Fitting a minibinder to a bacterial HEPN domain

A protein surface that mixes oily patches with charged side chains poses an awkward problem: a binder has to cover the first without cutting the second off from water and leaving them unpaired. The target here, a bacterial Apea-like HEPN domain-containing protein, presented such a surface.

Target sequence: MPGNDPDVLAAELFKTFARFEYALKAAEFHKGEGAAEANWRRFAESVAASFEVPASEEFAQAIAYMLANPPKKQIVEGGVLGWNASAPQTDLQSDRVLIYVRRVRNNLFHGGKFNGRWFEPQRSAVLLQHSLTILNACLAASPAVSEAYHNEP

The starting design was a helical minibinder of 69 residues: QSAAAGFTLAELQEILDNNDDGGGELTFYVNMYIYFQDILERRDLSPEDAEFIREFLVELERMIEEARQ

Structure prediction before any mutation:
């Protein structure tokens, strides 16, 4: 298992996301025919009960942290890269939290060109750890996705 | 894949120069590759952490090649 180094946690998150999105599509959480895209909203619906009654204290703490410290959305405004703290438009806590986890992934990139900084490791480490906790708890809550994630034939 | 060198910085710069903005999927993967390649060069990581990053860079190479199509 990788350590608590922020750079290693960031790499772990990206690797976990790539595998997770494949697993969602393989477990029928996709957007139908055409370009294969993961359907995060349908997945969030499938694990909604687990977010309301978390099976572990670590998962509960990660949810609470994300809700109390929501990651900002990266936007383009007036032709310039910026940040927006707007709440996600969703009625499900699972969907809201998983949108925040995707924002953590997206926010690791600060730059445009080669000389941009990827992320702020010290500020990001707690969000990275909680994001990984949430994704792993979602795998435990979804046997079909977990099977696709772990047991690709 | 371990038989071939990964992307050089010149190759990565060319890929970035051929994009209109910094927001696309390809740009995202290339910037990630550059960052973690630099991490391996500059940081004194444990052997386990360095191996994890090297494996991640191999996966990023595949993602970059796919996105270039």
């Amino acid at each position: 298992m990788p350590g608590n180094d922020p750079d290693v946690l960031a790499a772990e998150l990206f690797k976990t996301f790539a595998r997770f999105e494949y697993a969602l599509k393989a477990a029928e959480f996709h957007k139908g025919e055409g370009a294969a895209e993961a359907n995060w909203r349908r997945f969030a619906e499938s694990v909604a009960a687990s977010f309301e009654v978390p099976a572990s204290e670590e998962f509960a703490q990660a949810i609470a942290y994300m809700l109390a410290n929501p990651p900002k959305k990266q936007i383009v405004e007036g032709g310039v890269l910026g940040w927006n703290a707007s709440a996600p438009q969703t009625d499900l806590q699972s969907d809201r939290v998983l949108i925040y986890v995707r924002r953590v992934r997206n926010n690791l990139f600060h730059g445009g060109k080669f000389n941009g900084r990827w992320f702020e490791p010290q500020r990001s480490a707690v969000l990275l750890q909680h994001s990984l906790t949430i994704l792993n708890a979602c795998l435990a809550a979804s046997p079909a996705v977990s099977e696709a994630y772990h047991n690709e034939p | 894949q371990s038989a071939a060198a990964g992307f050089t910085l010149a190759e990565l710069q060319e890929i970035l120069d051929n994009n209109d903005d910094g927001g696309g999927e390809l740009t995202f993967y290339v910037n990630m590759y550059i960052y973690f390649q630099d991490i391996l060069e500059r940081r004194d990581l444990s052997p386990e952490d360095a191996e994890f990053i090297r494996e991640f860079l191999v996966e990023l190479e595949r993602m970059i090649e796919e996105a270039r199509q």

All structures and binding effects were computed, not measured. Each round made one or more replacements in the incumbent, the best design up to that point.

In round 1, the binder underwent Phe28Trp, and its complex was predicted to form about as readily. Phe28, on the binder's second helix, had rested against target Phe14 and Phe109. The larger ring could not be placed reliably, and the starting design stayed.

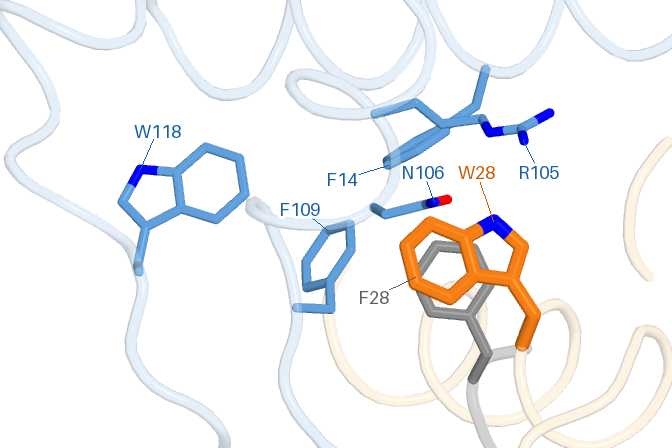
Phe28Trp near target Phe14 and Phe109, with the old side chain gray, the new one orange and target residues blue. The close-ups each come from a single predicted structure, whose polar contacts are dashed; the discussion ignores those that don't recur across predictions.

With Met32Asp/Asp49Lys/Glu59Arg in round 2, the binder was predicted to grip worse. Its Met32 had touched target Phe14, while on its third helix Asp49 met target Val8 and Glu59 grazed target Lys15. The new contacts were uncertain, but a charge beside an aromatic ring and an arginine near a lysine were both plausible liabilities.

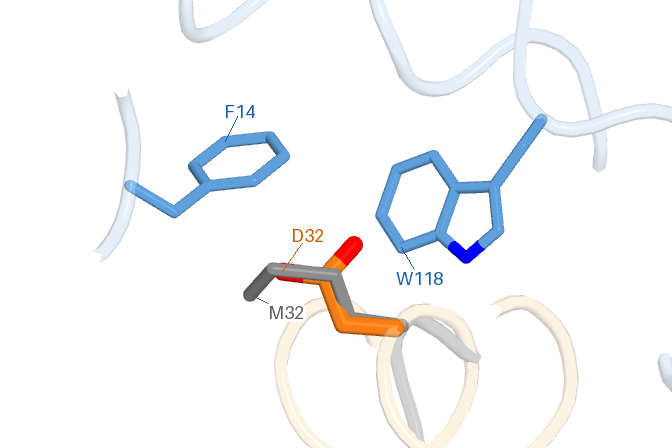
Met32Asp laid onto the earlier pose, with target Phe14 and Trp118.

When Ile39Ala was modeled in round 3, the complex was destabilized. Ile39, on the binder's second helix, had leaned on target Asp7. No dependable structure emerged, though alanine was probably too short to supply that packing.

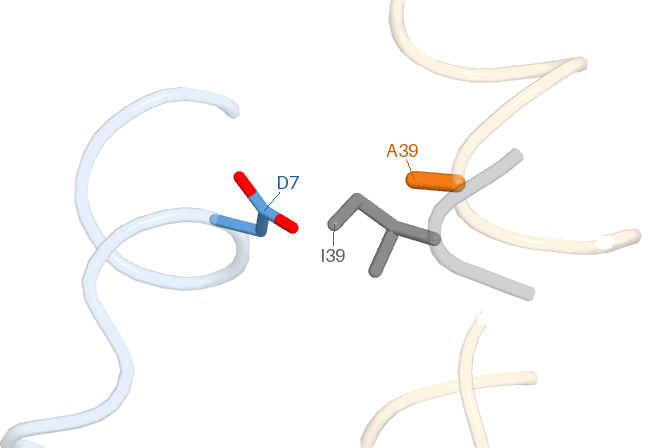
Ile39Ala beside target Asp7.

Round 4, Asn31Asp/Tyr35Phe/Phe36Tyr, was a predicted regression from the incumbent. On the binder's second helix, Asn31 had hydrogen-bonded to the backbone of target Gly112, Tyr35 had done likewise with target Asp7, and Phe36 had covered target Asp7, Ala10, Ala11 and Phe14. Every replacement altered hydrogen-bonding groups, and the cause could not be singled out.

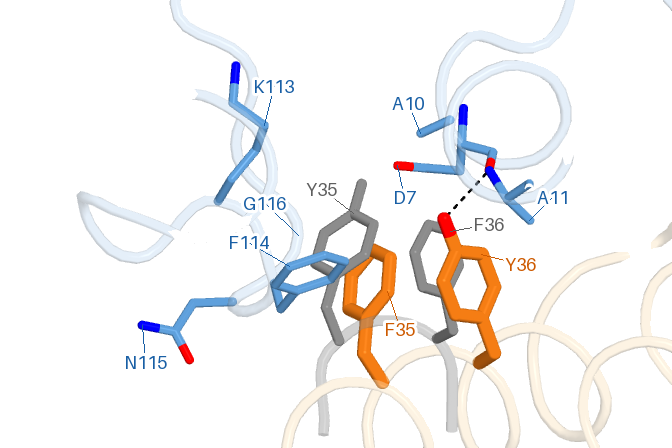
Phe36Tyr and Tyr35Phe near target Asp7, Ala10 and Ala11.

After Leu9Ile/Arg43Asn/Ile53Leu in round 5, the complex was expected to form less readily. The binder's loop residue Arg43 had made salt bridges to target Asp5 and Asp7, which neutral asparagine could not reproduce. That seemed the likeliest cost, since binder Leu9 had no lasting contact and Ile53 only brushed the target.

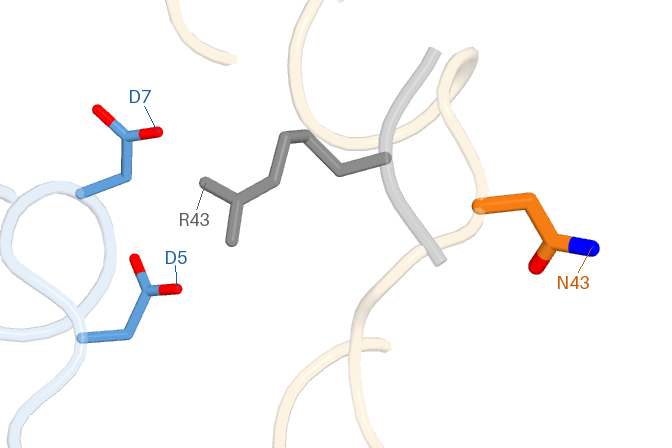
Arg43Asn laid onto the earlier pose, with target Asp5 and Asp7.

With Asp20Pro/Phe28Met/Glu51Gln in round 6, the binder was predicted to grip better, and it became the incumbent. Flexible Met28 kept target Phe14 but let go of Phe109. Binder Tyr29 gained target Phe14, binder Phe52 and Ile53 settled against target Val8, and binder Phe36 left target Ala10. Positions 20 and 51 made no persistent contact, although proline may have stiffened its loop, so the credit belonged to the set.

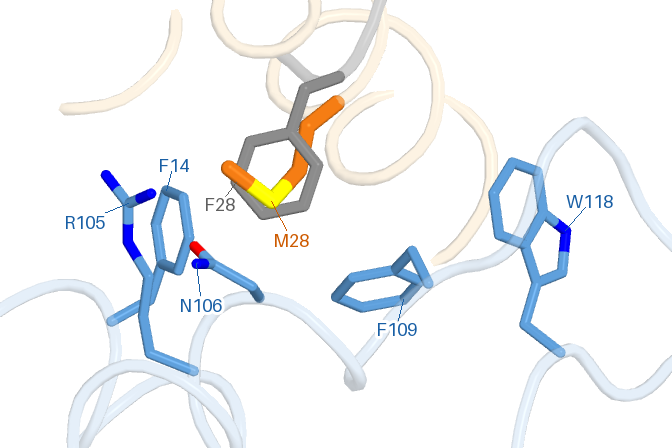
Phe28Met near target Phe14, Arg105 and Phe109.

When Tyr35Phe was modeled alone in round 7, the complex was greatly destabilized. The tyrosine had lain against target Asp7 and Phe119, hydrogen-bonding to the aspartate. Phenylalanine lacked the hydroxyl for that bond, and in this design it apparently found nothing to compensate.

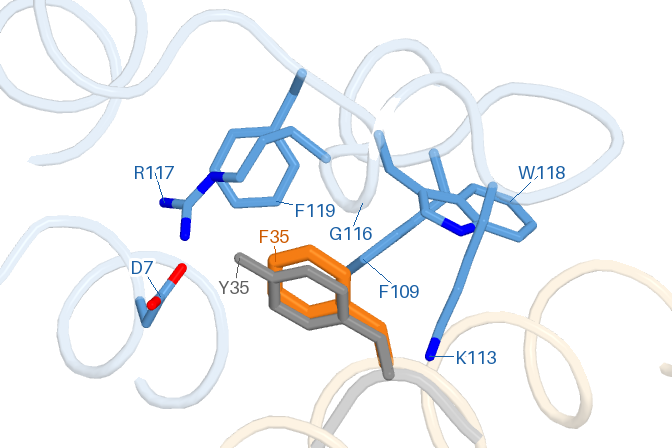
Tyr35Phe laid onto the earlier pose, with target Asp7, Trp118 and Phe119.

Round 8, Phe56Glu, was a large predicted regression. From the binder's third helix, the ring had covered target Ala11, Phe14 and Lys15. Glutamate might have paired with the lysine, but losing the aromatic surface and bringing charge to a nonpolar patch probably cost much more.

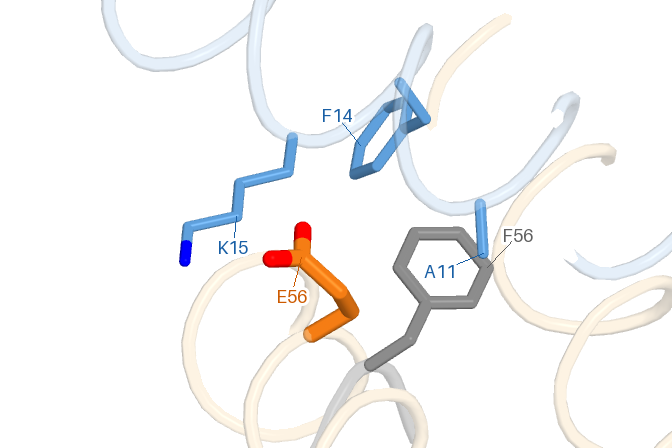
Phe56Glu beside target Ala11, Phe14 and Lys15.

Following Phe36Leu/Arg42Gln/Glu48Asp in round 9, the complex was expected to form about as readily, so the incumbent stayed. Leu36 kept target Ala11 but lost Asp7, Asp48 gave up a hydrogen bond to the backbone of target Met1, and position 42 remained unengaged. The binder shifted and its Glu59 gained a salt bridge to target Lys15, perhaps balancing the losses.

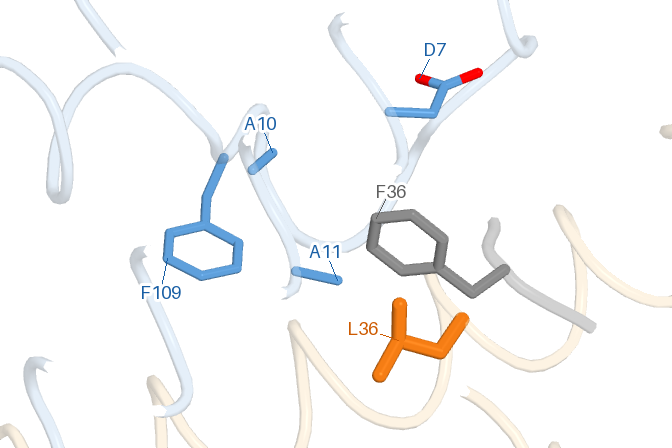
Phe36Leu near target Asp7, Ala10 and Ala11.

With Glu25Thr/Glu48Asp/Phe52Tyr in round 10, the predicted grip was about the same, and nothing was carried forward. Tyr52 touched target Pro2, Val8, Ala11 and Glu12, just as phenylalanine had, and position 25 stayed clear of the interface. Asp48 again lost target Met1, suggesting that this contact mattered little.

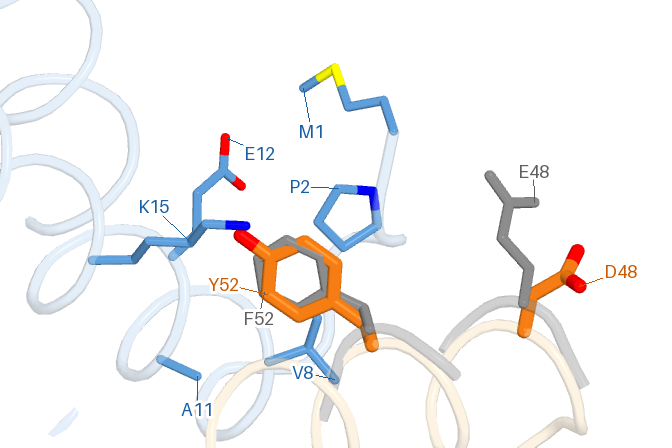
Phe52Tyr and Glu48Asp with target Met1, Pro2, Val8, Ala11 and Glu12.

When Met28Phe/Asn31Gln/Ile39Met was modeled in round 11, the complex was strongly destabilized. The original side chains had met target Phe14, Trp118 and Asp7, respectively. Bulkier or longer substitutes may have spoiled the second helix's fit, but the structure was too uncertain to tell.

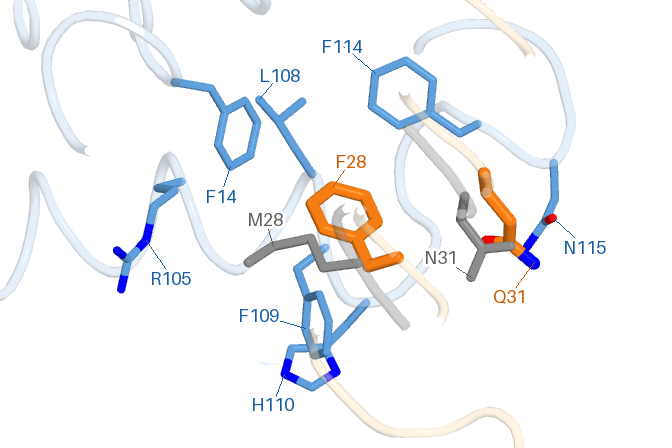
Met28Phe and Asn31Gln near target Phe14, Arg105 and Phe109.

Round 12, Asn31Val/Arg43Tyr/Phe56Val, fell far behind the incumbent in the predictions. It changed the residue touching target Trp118, removed the charge paired with target Asp5 and Asp7, and shrank the cover over target Phe14. Any of these could have contributed.

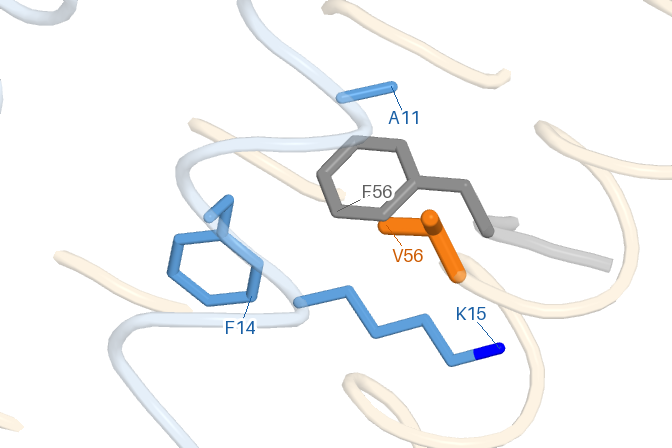
Phe56Val beside target Ala11, Phe14 and Lys15.

After Glu25Lys/Arg43Trp/Arg62Ser in round 13, the complex was expected to form far less readily. Binder Glu25 had lacked a regular partner, and Arg62 had only skimmed target Glu152. Suspicion again fell on the loss of binder Arg43 and its salt bridges, though that change was not isolated.

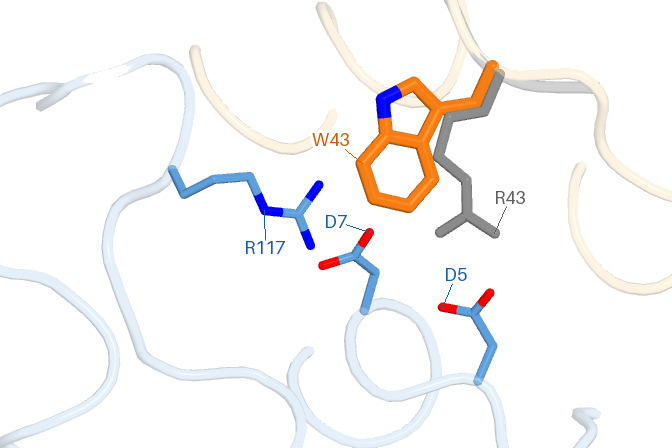
Arg43Trp laid onto the earlier pose, with target Asp5, Asp7 and Arg117.

With Met32Gln/Phe36Trp/Glu48Lys in round 14, the binder was predicted to grip far worse. Its Met32 had nestled against target Phe14 and Phe109, its Phe36 against target Asp7 and Ala11, and its Glu48 against target Met1. A polar amide probably suited the aromatic patch poorly, and tryptophan may have crowded the target helix.

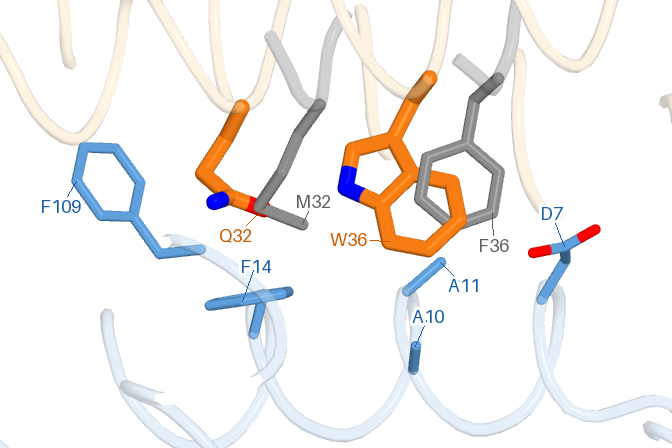
Phe36Trp and Met32Gln near target Ala11, Phe14 and Phe109.

When Phe36Trp/Arg42Tyr/Phe52Trp was modeled in round 15, the complex was severely destabilized. Both phenylalanines had touched target Ala11, while binder Arg42 had no settled contact. An alanine lets a partner helix approach closely, so larger rings may have held the helices apart, although no trustworthy structure showed it.

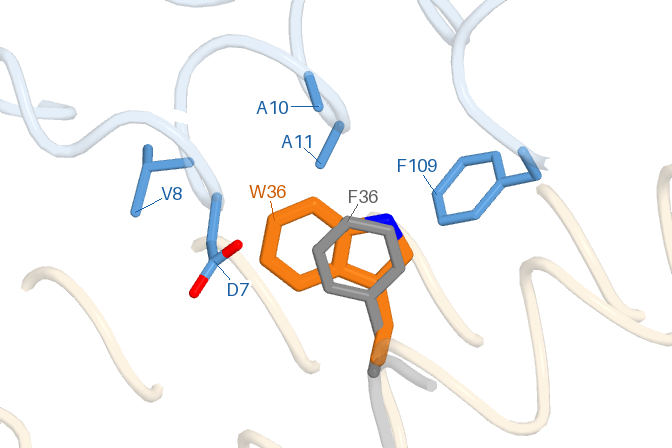
Phe36Trp laid onto the earlier pose, with target Asp7, Ala10 and Ala11.

Round 16, Leu60Phe, was a predicted step back. This third-helix position had touched target Phe14, and the ring reached Lys15 too. The binder shifted, bringing its Met32 and Tyr35 onto target Phe114 but taking its Met28 and Tyr29 off target Phe14, apparently a poor trade.

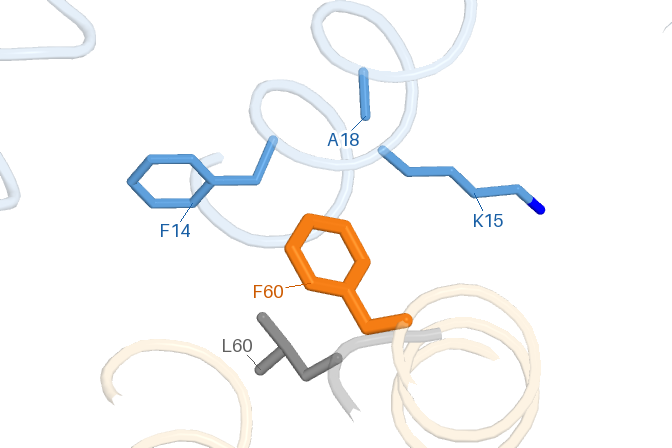
Leu60Phe beside target Phe14, Lys15 and Ala18.

Once the binder underwent Gly23Asp/Phe36Leu/Ser46Ala in round 17, its complex was predicted to form more readily, making it the incumbent. Leu36 only grazed target Ala11, and neither loop replacement held a contact. As the binder moved, it loosened its hold on the target's N-terminus, while its Phe52 packed against target Lys15 and its Glu59 formed a salt bridge there. Leu36 had accompanied a tie in round 9, so the gain could not be assigned to it alone.

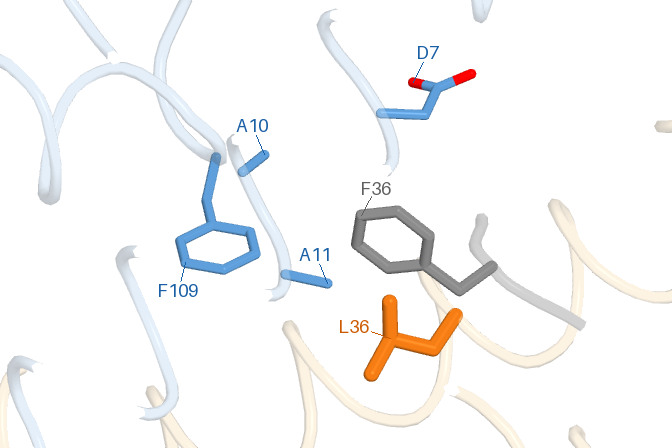
Phe36Leu with target Asp7, Ala10, Ala11 and Phe109.

With Glu25Gln/Met32Tyr/Ile39Lys in round 18, the predicted grip was far worse. Binder Glu25 had by now paired with target Lys25, and glutamine erased its charge. Tyrosine may also have been too bulky against target Phe14 and Phe109, and offering a lysine to target Asp7 did not rescue the set.

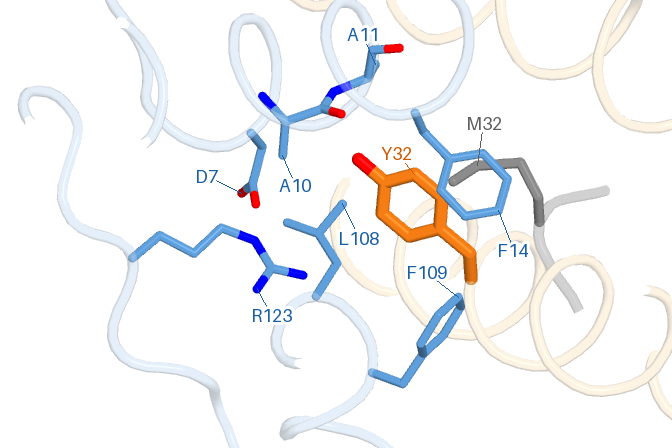
Met32Tyr near target Phe14, Leu108 and Phe109.

When Tyr35Phe was modeled on this incumbent in round 19, the complex was greatly stabilized, and the replacement was kept. The hydrogen bond to target Asp7 disappeared, the binder shifted, and the ring settled among target Ala10, Phe14, Leu108, Lys113 and Trp118. Binder Leu36 gained target Phe14 as Met28 and Tyr29 left it, while binder Ile53 and Phe56 gained target Ala11 and Ala18, respectively. The same replacement had fared badly in round 7. Perhaps the smaller neighbor at position 36 now let the ring reach a largely nonpolar pocket, though the two loop changes also distinguished these backgrounds.

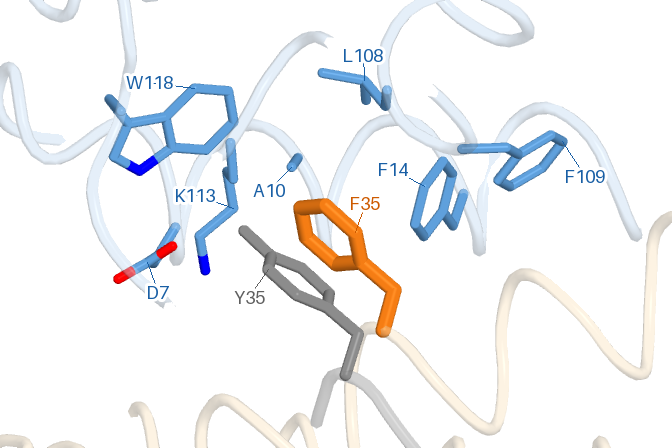
Tyr35Phe among target Ala10, Phe14, Leu108, Lys113 and Trp118.

That design was the best overall, predicted to bind far better than the start and with a confidently modeled interface. It carried Asp20Pro/Gly23Asp/Phe28Met/Tyr35Phe/Phe36Leu/Ser46Ala/Glu51Gln.

Final sequence: QSAAAGFTLAELQEILDNNPDGDGELTMYVNMYIFLQDILERRDLAPEDAQFIREFLVELERMIEEARQ

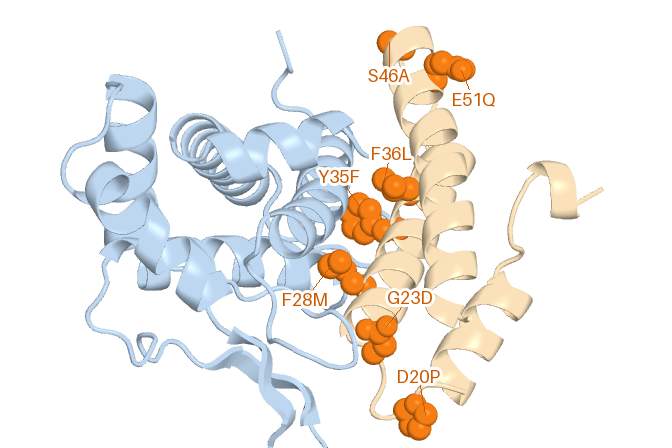
The final complex, with the target pale blue, the binder pale orange and side chains that differ from the start as orange spheres.

For this target, the predictions favored a nonpolar binder face centered on target Phe14 and Phe109. On the binder's second helix, that meant flexible methionines at 28 and 32, phenylalanine at 35 in the company of leucine at 36, and isoleucine at 39. On its third helix, aromatic rings at 52 and 56 covered the stretch from target Ala11 to Ala18. Complementary charges lined the rim: binder Arg43 against target Asp5 and Asp7, binder Glu59 against target Lys15, and binder Glu25 against target Lys25.

The predictions disfavored glutamate at binder position 56, alanine at 39 and phenylalanine at 60, along with combinations that removed Arg43, replaced Met32 with a polar or bulky residue, or put tryptophan at 36. They favored giving up the hydrogen bond at 35 only in a design where the ring could find close packing in its place.